Side-chain changes in a nanobody against an ArsR-type helix-turn-helix protein

The target is an HTH arsR-type domain-containing protein from Actinomycetes, possibly just one domain of it: MTLTRAERIELLQAVADPVRWAVLEELADTTKCVCDIRKRVPVPANLLSYHLKVLRDTGLVTATRRGRWIDYALADDARRLMHAALPGGPAEGPA

The starting binder is a 121-residue nanobody (VHH): QVQLVETGGGSVQAGDSLTLSCAASERGVRIYAMGWYRQVPGKEREPVAALGIYYPFINYADSVEGRFTISRDNAKNTMYLRMSSLKPEDTAVYYCAAYAVDRGLTFSAYWGQGTQVTVSS

Backbone model:
């Protein structure tokens, strides 16, 4: 299934924030907890949680509970989704 | 660079209200969030309230929720903390914080010098 235009716009809006962009870069190659993300992105923990929720809700990151910690990682298809969201991306194929 | 000027601290009685102000002036960076922290001698600085500049994020510490209100006047580039129903345990130095990013996506936090709030029984 291809993404709808609204879903593509939502994905691009999720990426186009400087905090969320930086979070995606921090998660590009590794799983991190909130405290490790905050070492490079010094925002209040609850603000970071807000941004992580936006990224989770759009399917770009995943969260896994590990005891009292939550580990965040890029979703397996996050790069594919971001590429597919671009205007003029791959033509819609047969649905 | 961000300069933060805090005003509004002082001494009040329990049950009173007080409003803190934090005027920001930034150059070469964009502030995307601001907040208030407080510190009691011998303890670590703790968060009180925060807001996002460009998104609907407002957060309060459990101990102040329902009593404190954080807000911002965009035209004046000033953040406020309205503190009502003050208690002796709210006594602390209150710090304004600003979270900013430059064009190279370097993230920094900036702090005010602090303003004392004292609440007497």
């Amino acid at each position: 299934m291809t993404l709808t235009r609204a879903e593509r716009i939502e994905l691009l809006q999720a990426v186009a924030d400087p905090v969320r962009w930086a979070v995606l870069e921090e998660l590009a190659d590794t799983t991190k907890c909130v405290c490790d993300i905050r070492k490079r992105v010094p925002v209040p923990a609850n603000l970071l949680s807000y941004h992580l929720k936006v990224l989770r809700d759009t399917g770009l990151v995943t969260a896994t509970r590990r005891g009292r910690w939550i580990d965040y990682a890029l979703a397996d298809d996050a790069r594919r989704l971001m590429h597919a969201a671009l205007p003029g991306g791959p033509a819609e194929g047969p649905a | 660079q961000v300069q933060l000027v805090e005003t509004g601290g002082g001494s009040v009685q329990a049950g009173d209200s007080l409003t803190l102000s934090c005027a920001a002036s930034e150059r070469g960076v964009r502030i995307y969030a601001m907040g208030w922290y407080r510190q009691v001698p011998g303890k670590e600085r703790e968060p009180v309230a925060a807001l996002g500049i460009y998104y609907p994020f407002i957060n309060y510490a459990d101990s102040v929720e329902g009593r404190f209100t954080i807000s911002r006047d965009n035209a004046k580039n000033t953040m406020y903390l309205r503190m009502s129903s003050l208690k002796p345990e709210d006594t602390a130095v209150y710090y304004c914080a600003a979270y900013a990013v430059d064009r190279g996506l370097t993230f920094s936090a900036y702090w005010g010098q602090g303003t004392q709030v004292t609440v007497s029984s």

Numbering runs sequentially along each chain, with no antibody scheme applied. All structures and binding changes here are computational predictions, not measurements.

The target site is largely hydrophobic. P18, V19, W21 and A22 lie on one helical stretch, and N46, L47, Y50 and H51 on another, with D17 and V41 through P44 in loops. The starting binder covers the P18 side mainly with CDR3 and the Y50 side with CDR2, while CDR1 reaches between them. Each variant is built on, and compared with, the best design so far, called the incumbent.

1. For Y32I/A33Y, predicted binding is higher. The pair moves a CDR1 tyrosine along by one position. Binder Y32 rests against target V19, V43 and L47, whereas I32 only grazes P18, V19 and L47. In exchange, position 33 goes from an alanine that hardly reaches target L47 to a ring seated against P44 and L47. Aromatic rings pair well with proline and leucine, which may explain the gain, though neither replacement is tested alone. Both carry forward.

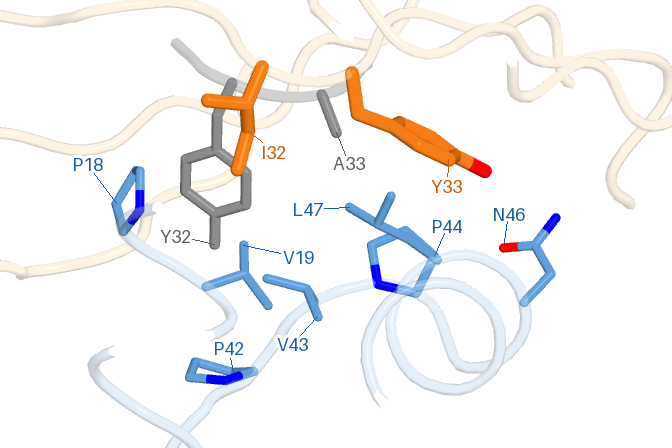
Y32I/A33Y near target P18, V19, V43, P44 and L47, with old side chains gray, new ones orange and target residues blue. Each close-up shows one of several predicted models, with close polar atoms joined by dashes; the description keeps to bonds found in a majority of the models.

2. Here Y54G/L105Y raises predicted binding. CDR2 position 54 has no lasting target contact before or after. In CDR3, L105 lies against target P18 and W21, while Y105 keeps P18. Binder N59 settles against target N46, but binder Y55 leaves L47 and F107 leaves V41. These contacts do not readily explain the improvement. This variant becomes the incumbent.

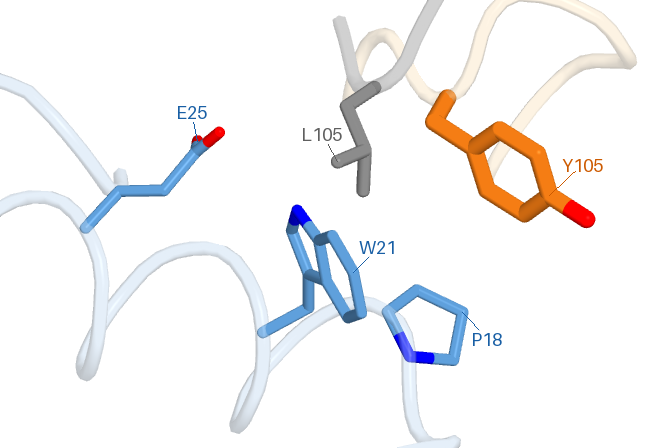
L105Y beside target P18, W21 and E25.

3. Y33G/V101L is predicted to be far looser than the incumbent. Glycine removes the CDR1 ring and its contact with target P44 and L47, while CDR3 L101 meets target P18 just as valine does. The missing ring is the likelier cause, although binder F107 also loses P18 and the larger leucine may contribute.

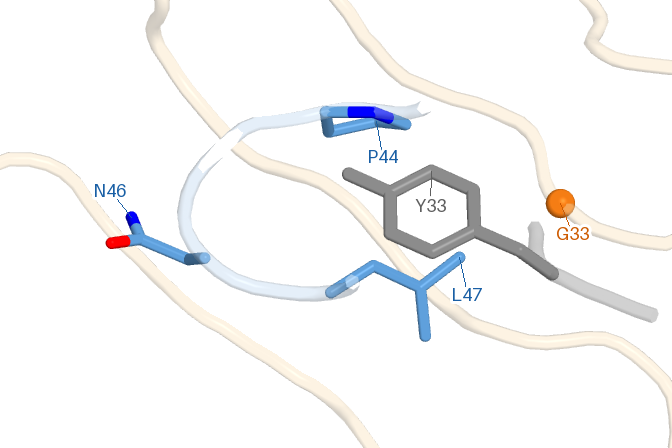
Y33G with target P44, N46 and L47.

4. Variant P56F/F107W is modelled as a severely compromised binder. In the incumbent, CDR2 P56 skims target Y50, and CDR3 F107 nestles among target P18, V19, P42 and V43. The variant cannot be placed reliably, so there are no new contacts to read. Plausibly the indole crowds that patch, or CDR2 needs proline's backbone restraint.

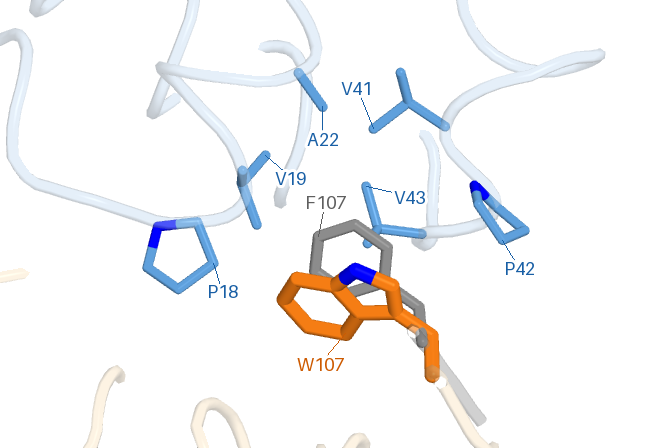
F107W among target P18, V19, A22 and V41 through V43.

5. When Y33A/Y105L is introduced into the incumbent, predicted binding declines sharply. Both replacements restore starting residues. Binder A33 loses target P44 and scarcely reaches L47, while L105 regains target W21 alongside P18. With I32 retained, neither 32 nor 33 now offers a ring, which probably leaves the middle of the site poorly covered.

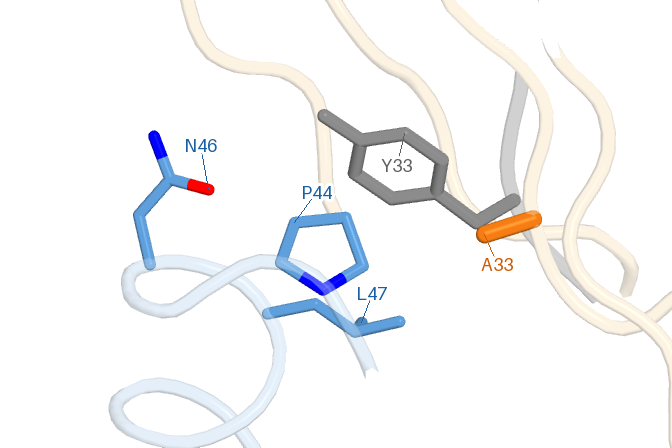
Y33A facing target P44, N46 and L47.

6. For Y33G/Y55F, computed binding is much lower. Binder G33 keeps only a glancing contact with target L47. In CDR2, removing the Y55 hydroxyl costs the hydrogen bond to target D17, although F55 stays against Y50 and H51 and picks up L47. The cost of that hydroxyl cannot be separated from the loss of Y33.

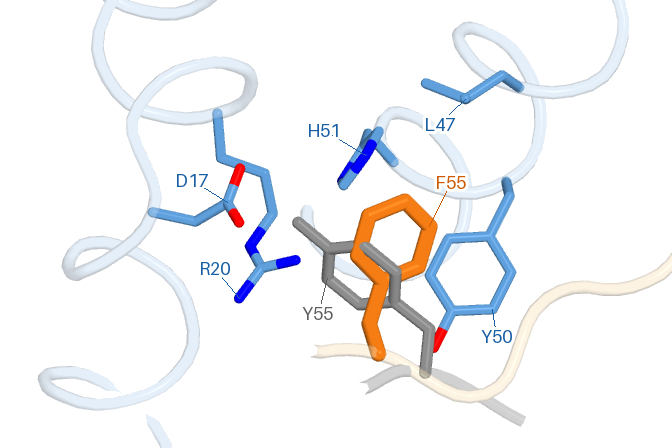
Y55F near target D17, L47, Y50 and H51.

7. Here Y33G/Y99F lowers predicted binding greatly. Binder G33 again gives up target P44 and most of its contact with L47. CDR3 Y99 covers target V43 and P44, whereas F99 retains only P44. Y33G has now fared badly with different partners, which points to it as the common cause.

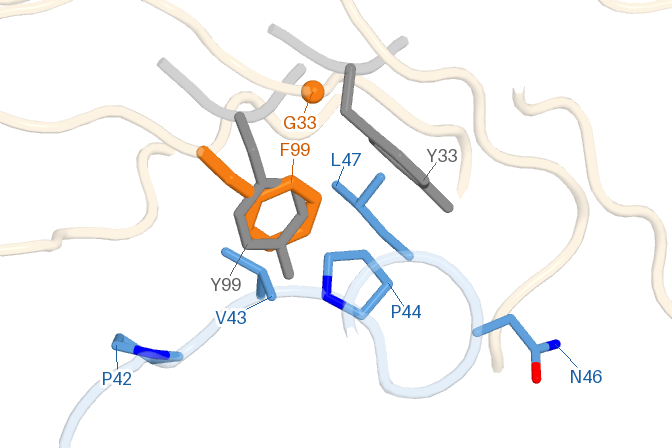
Y99F and Y33G by target P42, V43, P44 and L47.

8. P56I/Y105I is predicted to be looser than the incumbent. Binder I56 brushes target Y50 no more closely than proline does, and I105 adds target W21 to its P18 contact. The contacts alone do not explain the decline. Both new residues are beta-branched and might suit their loop backbones less well.

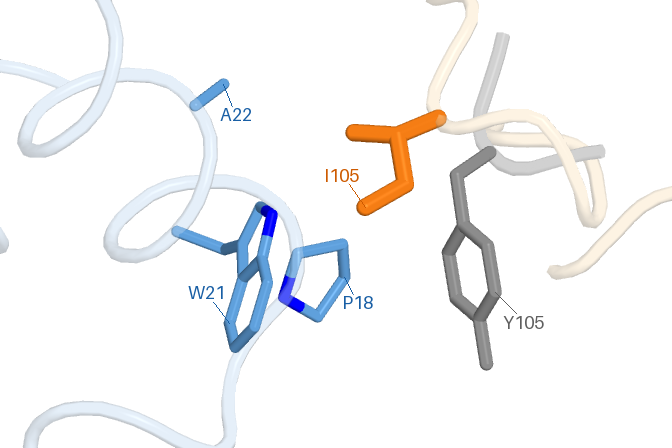
Y105I alongside target P18, W21 and A22.

9. Variant N59D/Y105E is modelled as roughly equivalent to the incumbent, which stays in place. CDR2 D59 preserves the hydrogen bond to target N46, whose amide can donate to a carboxylate, but loses asparagine's close packing. Binder E105 has no persistent target contact, while binder R30 gains target P18 and F107 gains V41. Either the Y105 contact with P18 is worth little, or the other changes offset its loss.

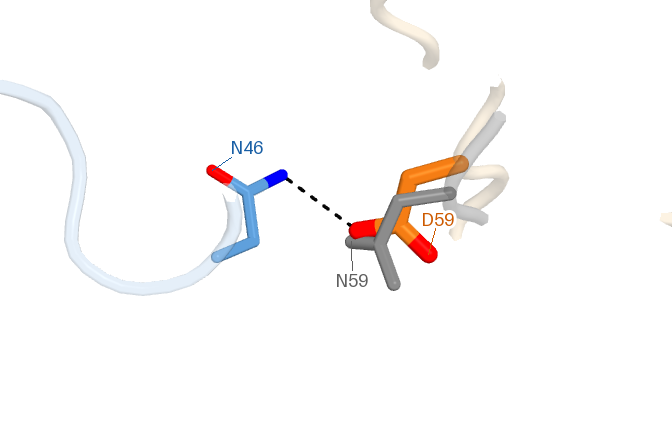
N59D opposite target N46.

10. When Y33E/Y55S is introduced, predicted binding falls steeply. Binder E33 still meets target L47 but loses P44, and a charge beside leucine is probably costly to strip of water. Binder S55 retains target Y50 while giving up H51 and the D17 hydrogen bond. Binder Y99 also slips off target V43, so coverage thins across the site.

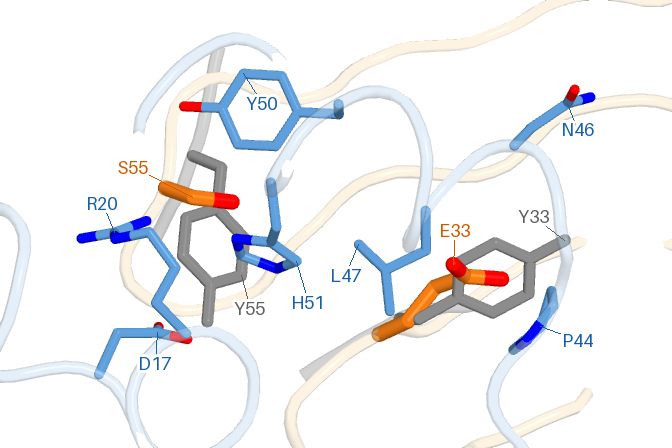
Y55S and Y33E with target D17, P44, L47, Y50 and H51.

11. For Y33W/P56L, expected binding is far lower. No dependable bound arrangement emerges to compare with the incumbent's Y33 on target P44 and L47. Tryptophan is aromatic but may be too broad for that space. The binder also loses P56, next to target Y50, so either replacement could be responsible.

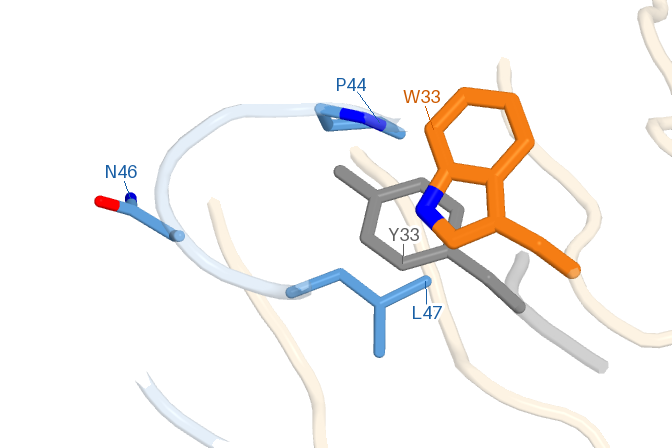
Y33W next to target P44, N46 and L47.

12. Here R30A/F57Y lowers computed binding substantially. The incumbent's CDR1 R30 makes only light contact with target P18, while CDR2 F57 sits against target N46, L47 and Y50. The variant's placement is too uncertain to interpret. F57's closer involvement makes the added hydroxyl a reasonable suspect, without clearing R30A.

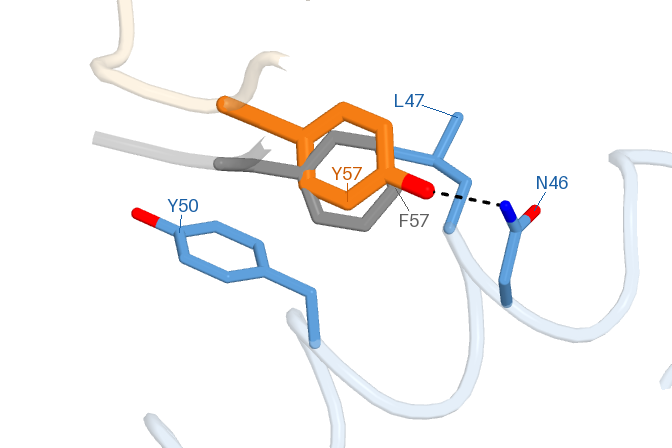
F57Y beside target N46, L47 and Y50.

13. R30I/Y105F comes out looser than the incumbent in the prediction. Binder I30 loses arginine's faint contact with target P18, while F105 spreads over target P18, W21 and A22. Across the interface, binder Y55 switches its hydrogen bond from target D17 to H51, and binder N59 packs less closely with N46. Those shifts might outweigh the broader hydrophobic contact at 105.

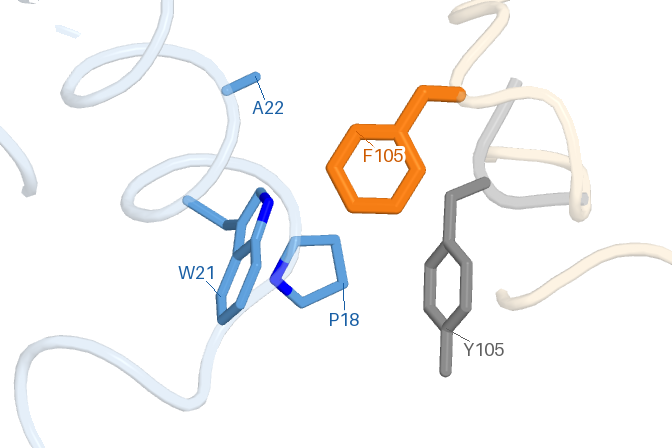
Y105F near target P18, W21 and A22.

14. Variant Y55I/N59D is modelled as an improved binder. Binder I55 keeps target Y50 but gives up H51 and D17, hydrogen bond included, and D59 maintains the bond to target N46. Binder R30 gains target P18, and F107 gains V41. N59D and these same gains appear in the neutral variant 9, which hints that isoleucine helps, perhaps by covering Y50 without burying polar groups. Y105E could have masked a benefit there, however. Both replacements enter the incumbent.

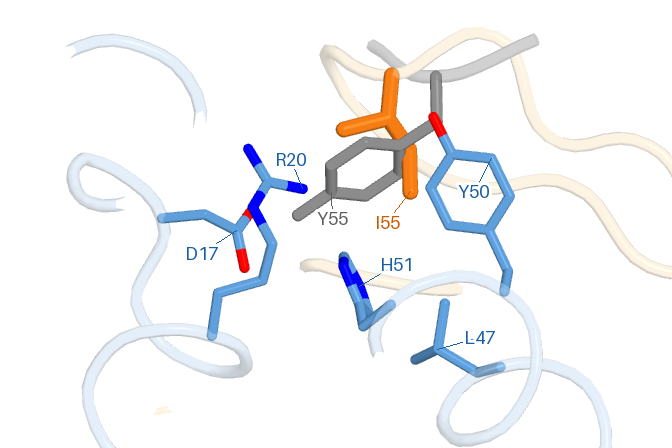
Y55I with target D17, L47, Y50 and H51.

15. When Y33E/I55W is introduced into this new incumbent, predicted binding drops heavily. The model finds no trustworthy way to seat the variant. Glutamate replaces the ring that covers target P44 and L47, as in variant 10, and may be enough to explain the result. A bulky indole in place of the isoleucine against target Y50 could add crowding.

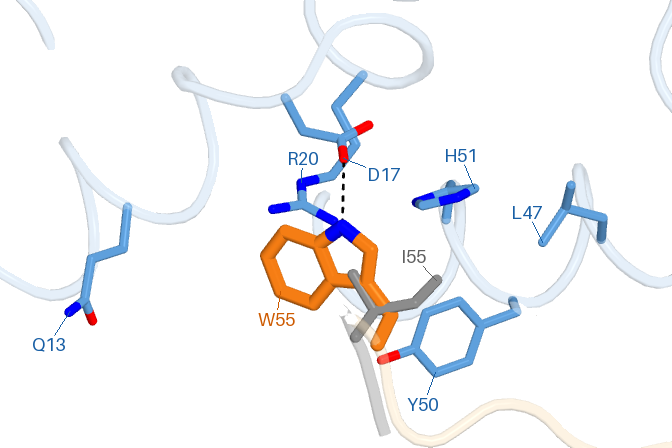
I55W amid target Q13, D17, R20, Y50 and H51.

16. For P56M/F107W, predicted binding is much lower. Binder M56, like proline, only skirts target Y50. The incumbent's F107 contacts target P18, V19, A22 and V41 through V43, and W107 keeps all but P18. Binder Y105 gains target A22 and a hydrogen bond to the P18 backbone, without rescuing the variant. As in variant 4, a larger ring at 107 is confounded with losing P56.

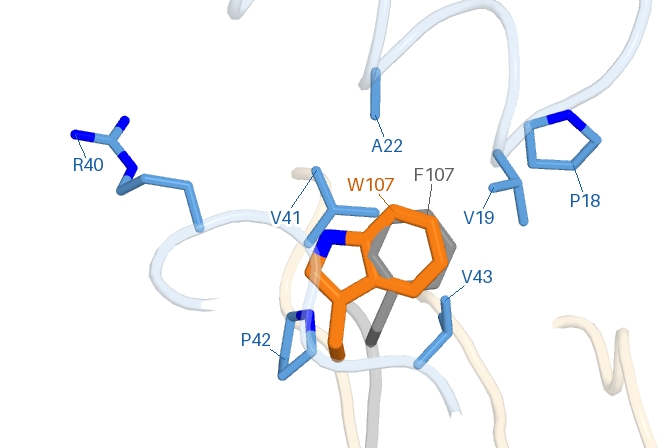
F107W surrounded by target P18, V19, A22 and R40 through V43.

17. Here F57Y/Y99K lowers modelled binding by a wide margin. Binder Y57 keeps phenylalanine's contacts with target N46, L47 and Y50. Binder K99 trades ring packing on target V43 and P44 for a hydrogen bond to the P42 backbone, and binder F107 loses V19. That bond is probably a poor exchange for hydrophobic cover, though F57Y is also shared with the much weaker prediction for variant 12.

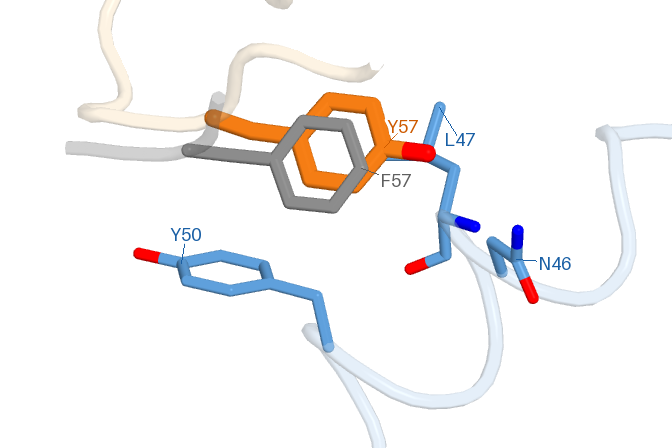
F57Y facing target N46, L47 and Y50.

18. Y33L/F57H is expected to be far looser than the incumbent. The binder shifts on the target. Its position 33 moves from target P44 and L47 to V19 and P42, and position 57 leaves target N46, L47 and Y50 for P18, V19 and a hydrogen bond to D17. This suggests that one or both original rings help hold the binder in register.

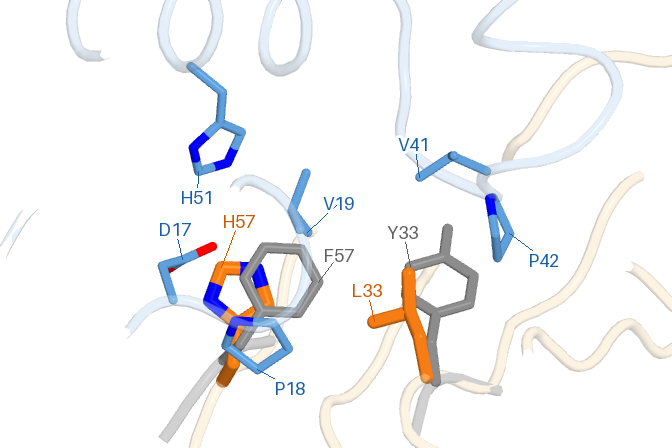
F57H and Y33L near target D17, P18, V19 and P42, with the old binder laid onto the new pose.

The best design overall is variant 14, which carries Y32I/A33Y/Y54G/Y55I/N59D/L105Y. It is predicted to bind far better than the start, with moderate confidence in the modelled interface.

Its sequence is: QVQLVETGGGSVQAGDSLTLSCAASERGVRIIYMGWYRQVPGKEREPVAALGIGIPFIDYADSVEGRFTISRDNAKNTMYLRMSSLKPEDTAVYYCAAYAVDRGYTFSAYWGQGTQVTVSS

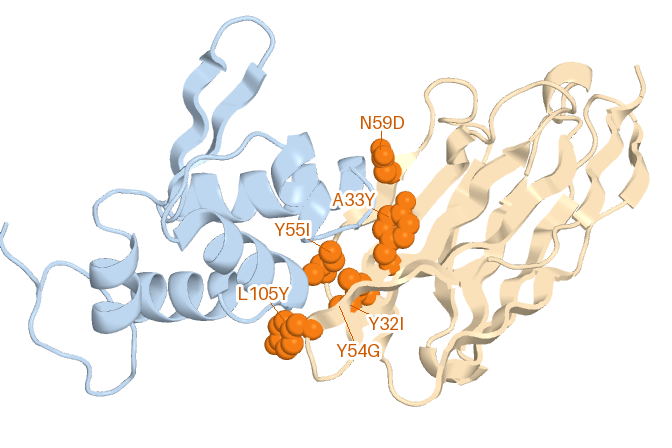
The final complex, with the target pale blue, the binder pale orange and side chains that differ from the start as orange spheres.

The predictions favor a binder that covers this site's prolines and aliphatic residues with tyrosine and phenylalanine rings. The clearest case is binder Y33 on target P44 and L47: every variant replacing it, whether with glycine, alanine, glutamate, leucine or tryptophan, fares far worse. Around it, the favored binder has F57 against target N46, L47 and Y50, Y99 over target V43 and P44, and F107 between the target's P18 helix and its V41 to V43 loop. Since replacements always come in pairs, each individual preference is an inference.

Toward the edges, the predictions favor a compact hydrophobic residue at binder 55 against target Y50, a hydrogen-bond partner at 59 for target N46, and retention of binder P56, possibly for loop shape. Binder R30, V101 and Y105 cover target P18, although 105 seems able to take a polar residue that makes little contact.

The changes to avoid, on these predictions, are shrinking or charging the central rings, enlarging them to tryptophan, and making 57 more polar. Extra contact with target W21 or an added hydrogen bond is no reliable sign of tighter predicted binding, especially when it comes at the expense of the aromatic core.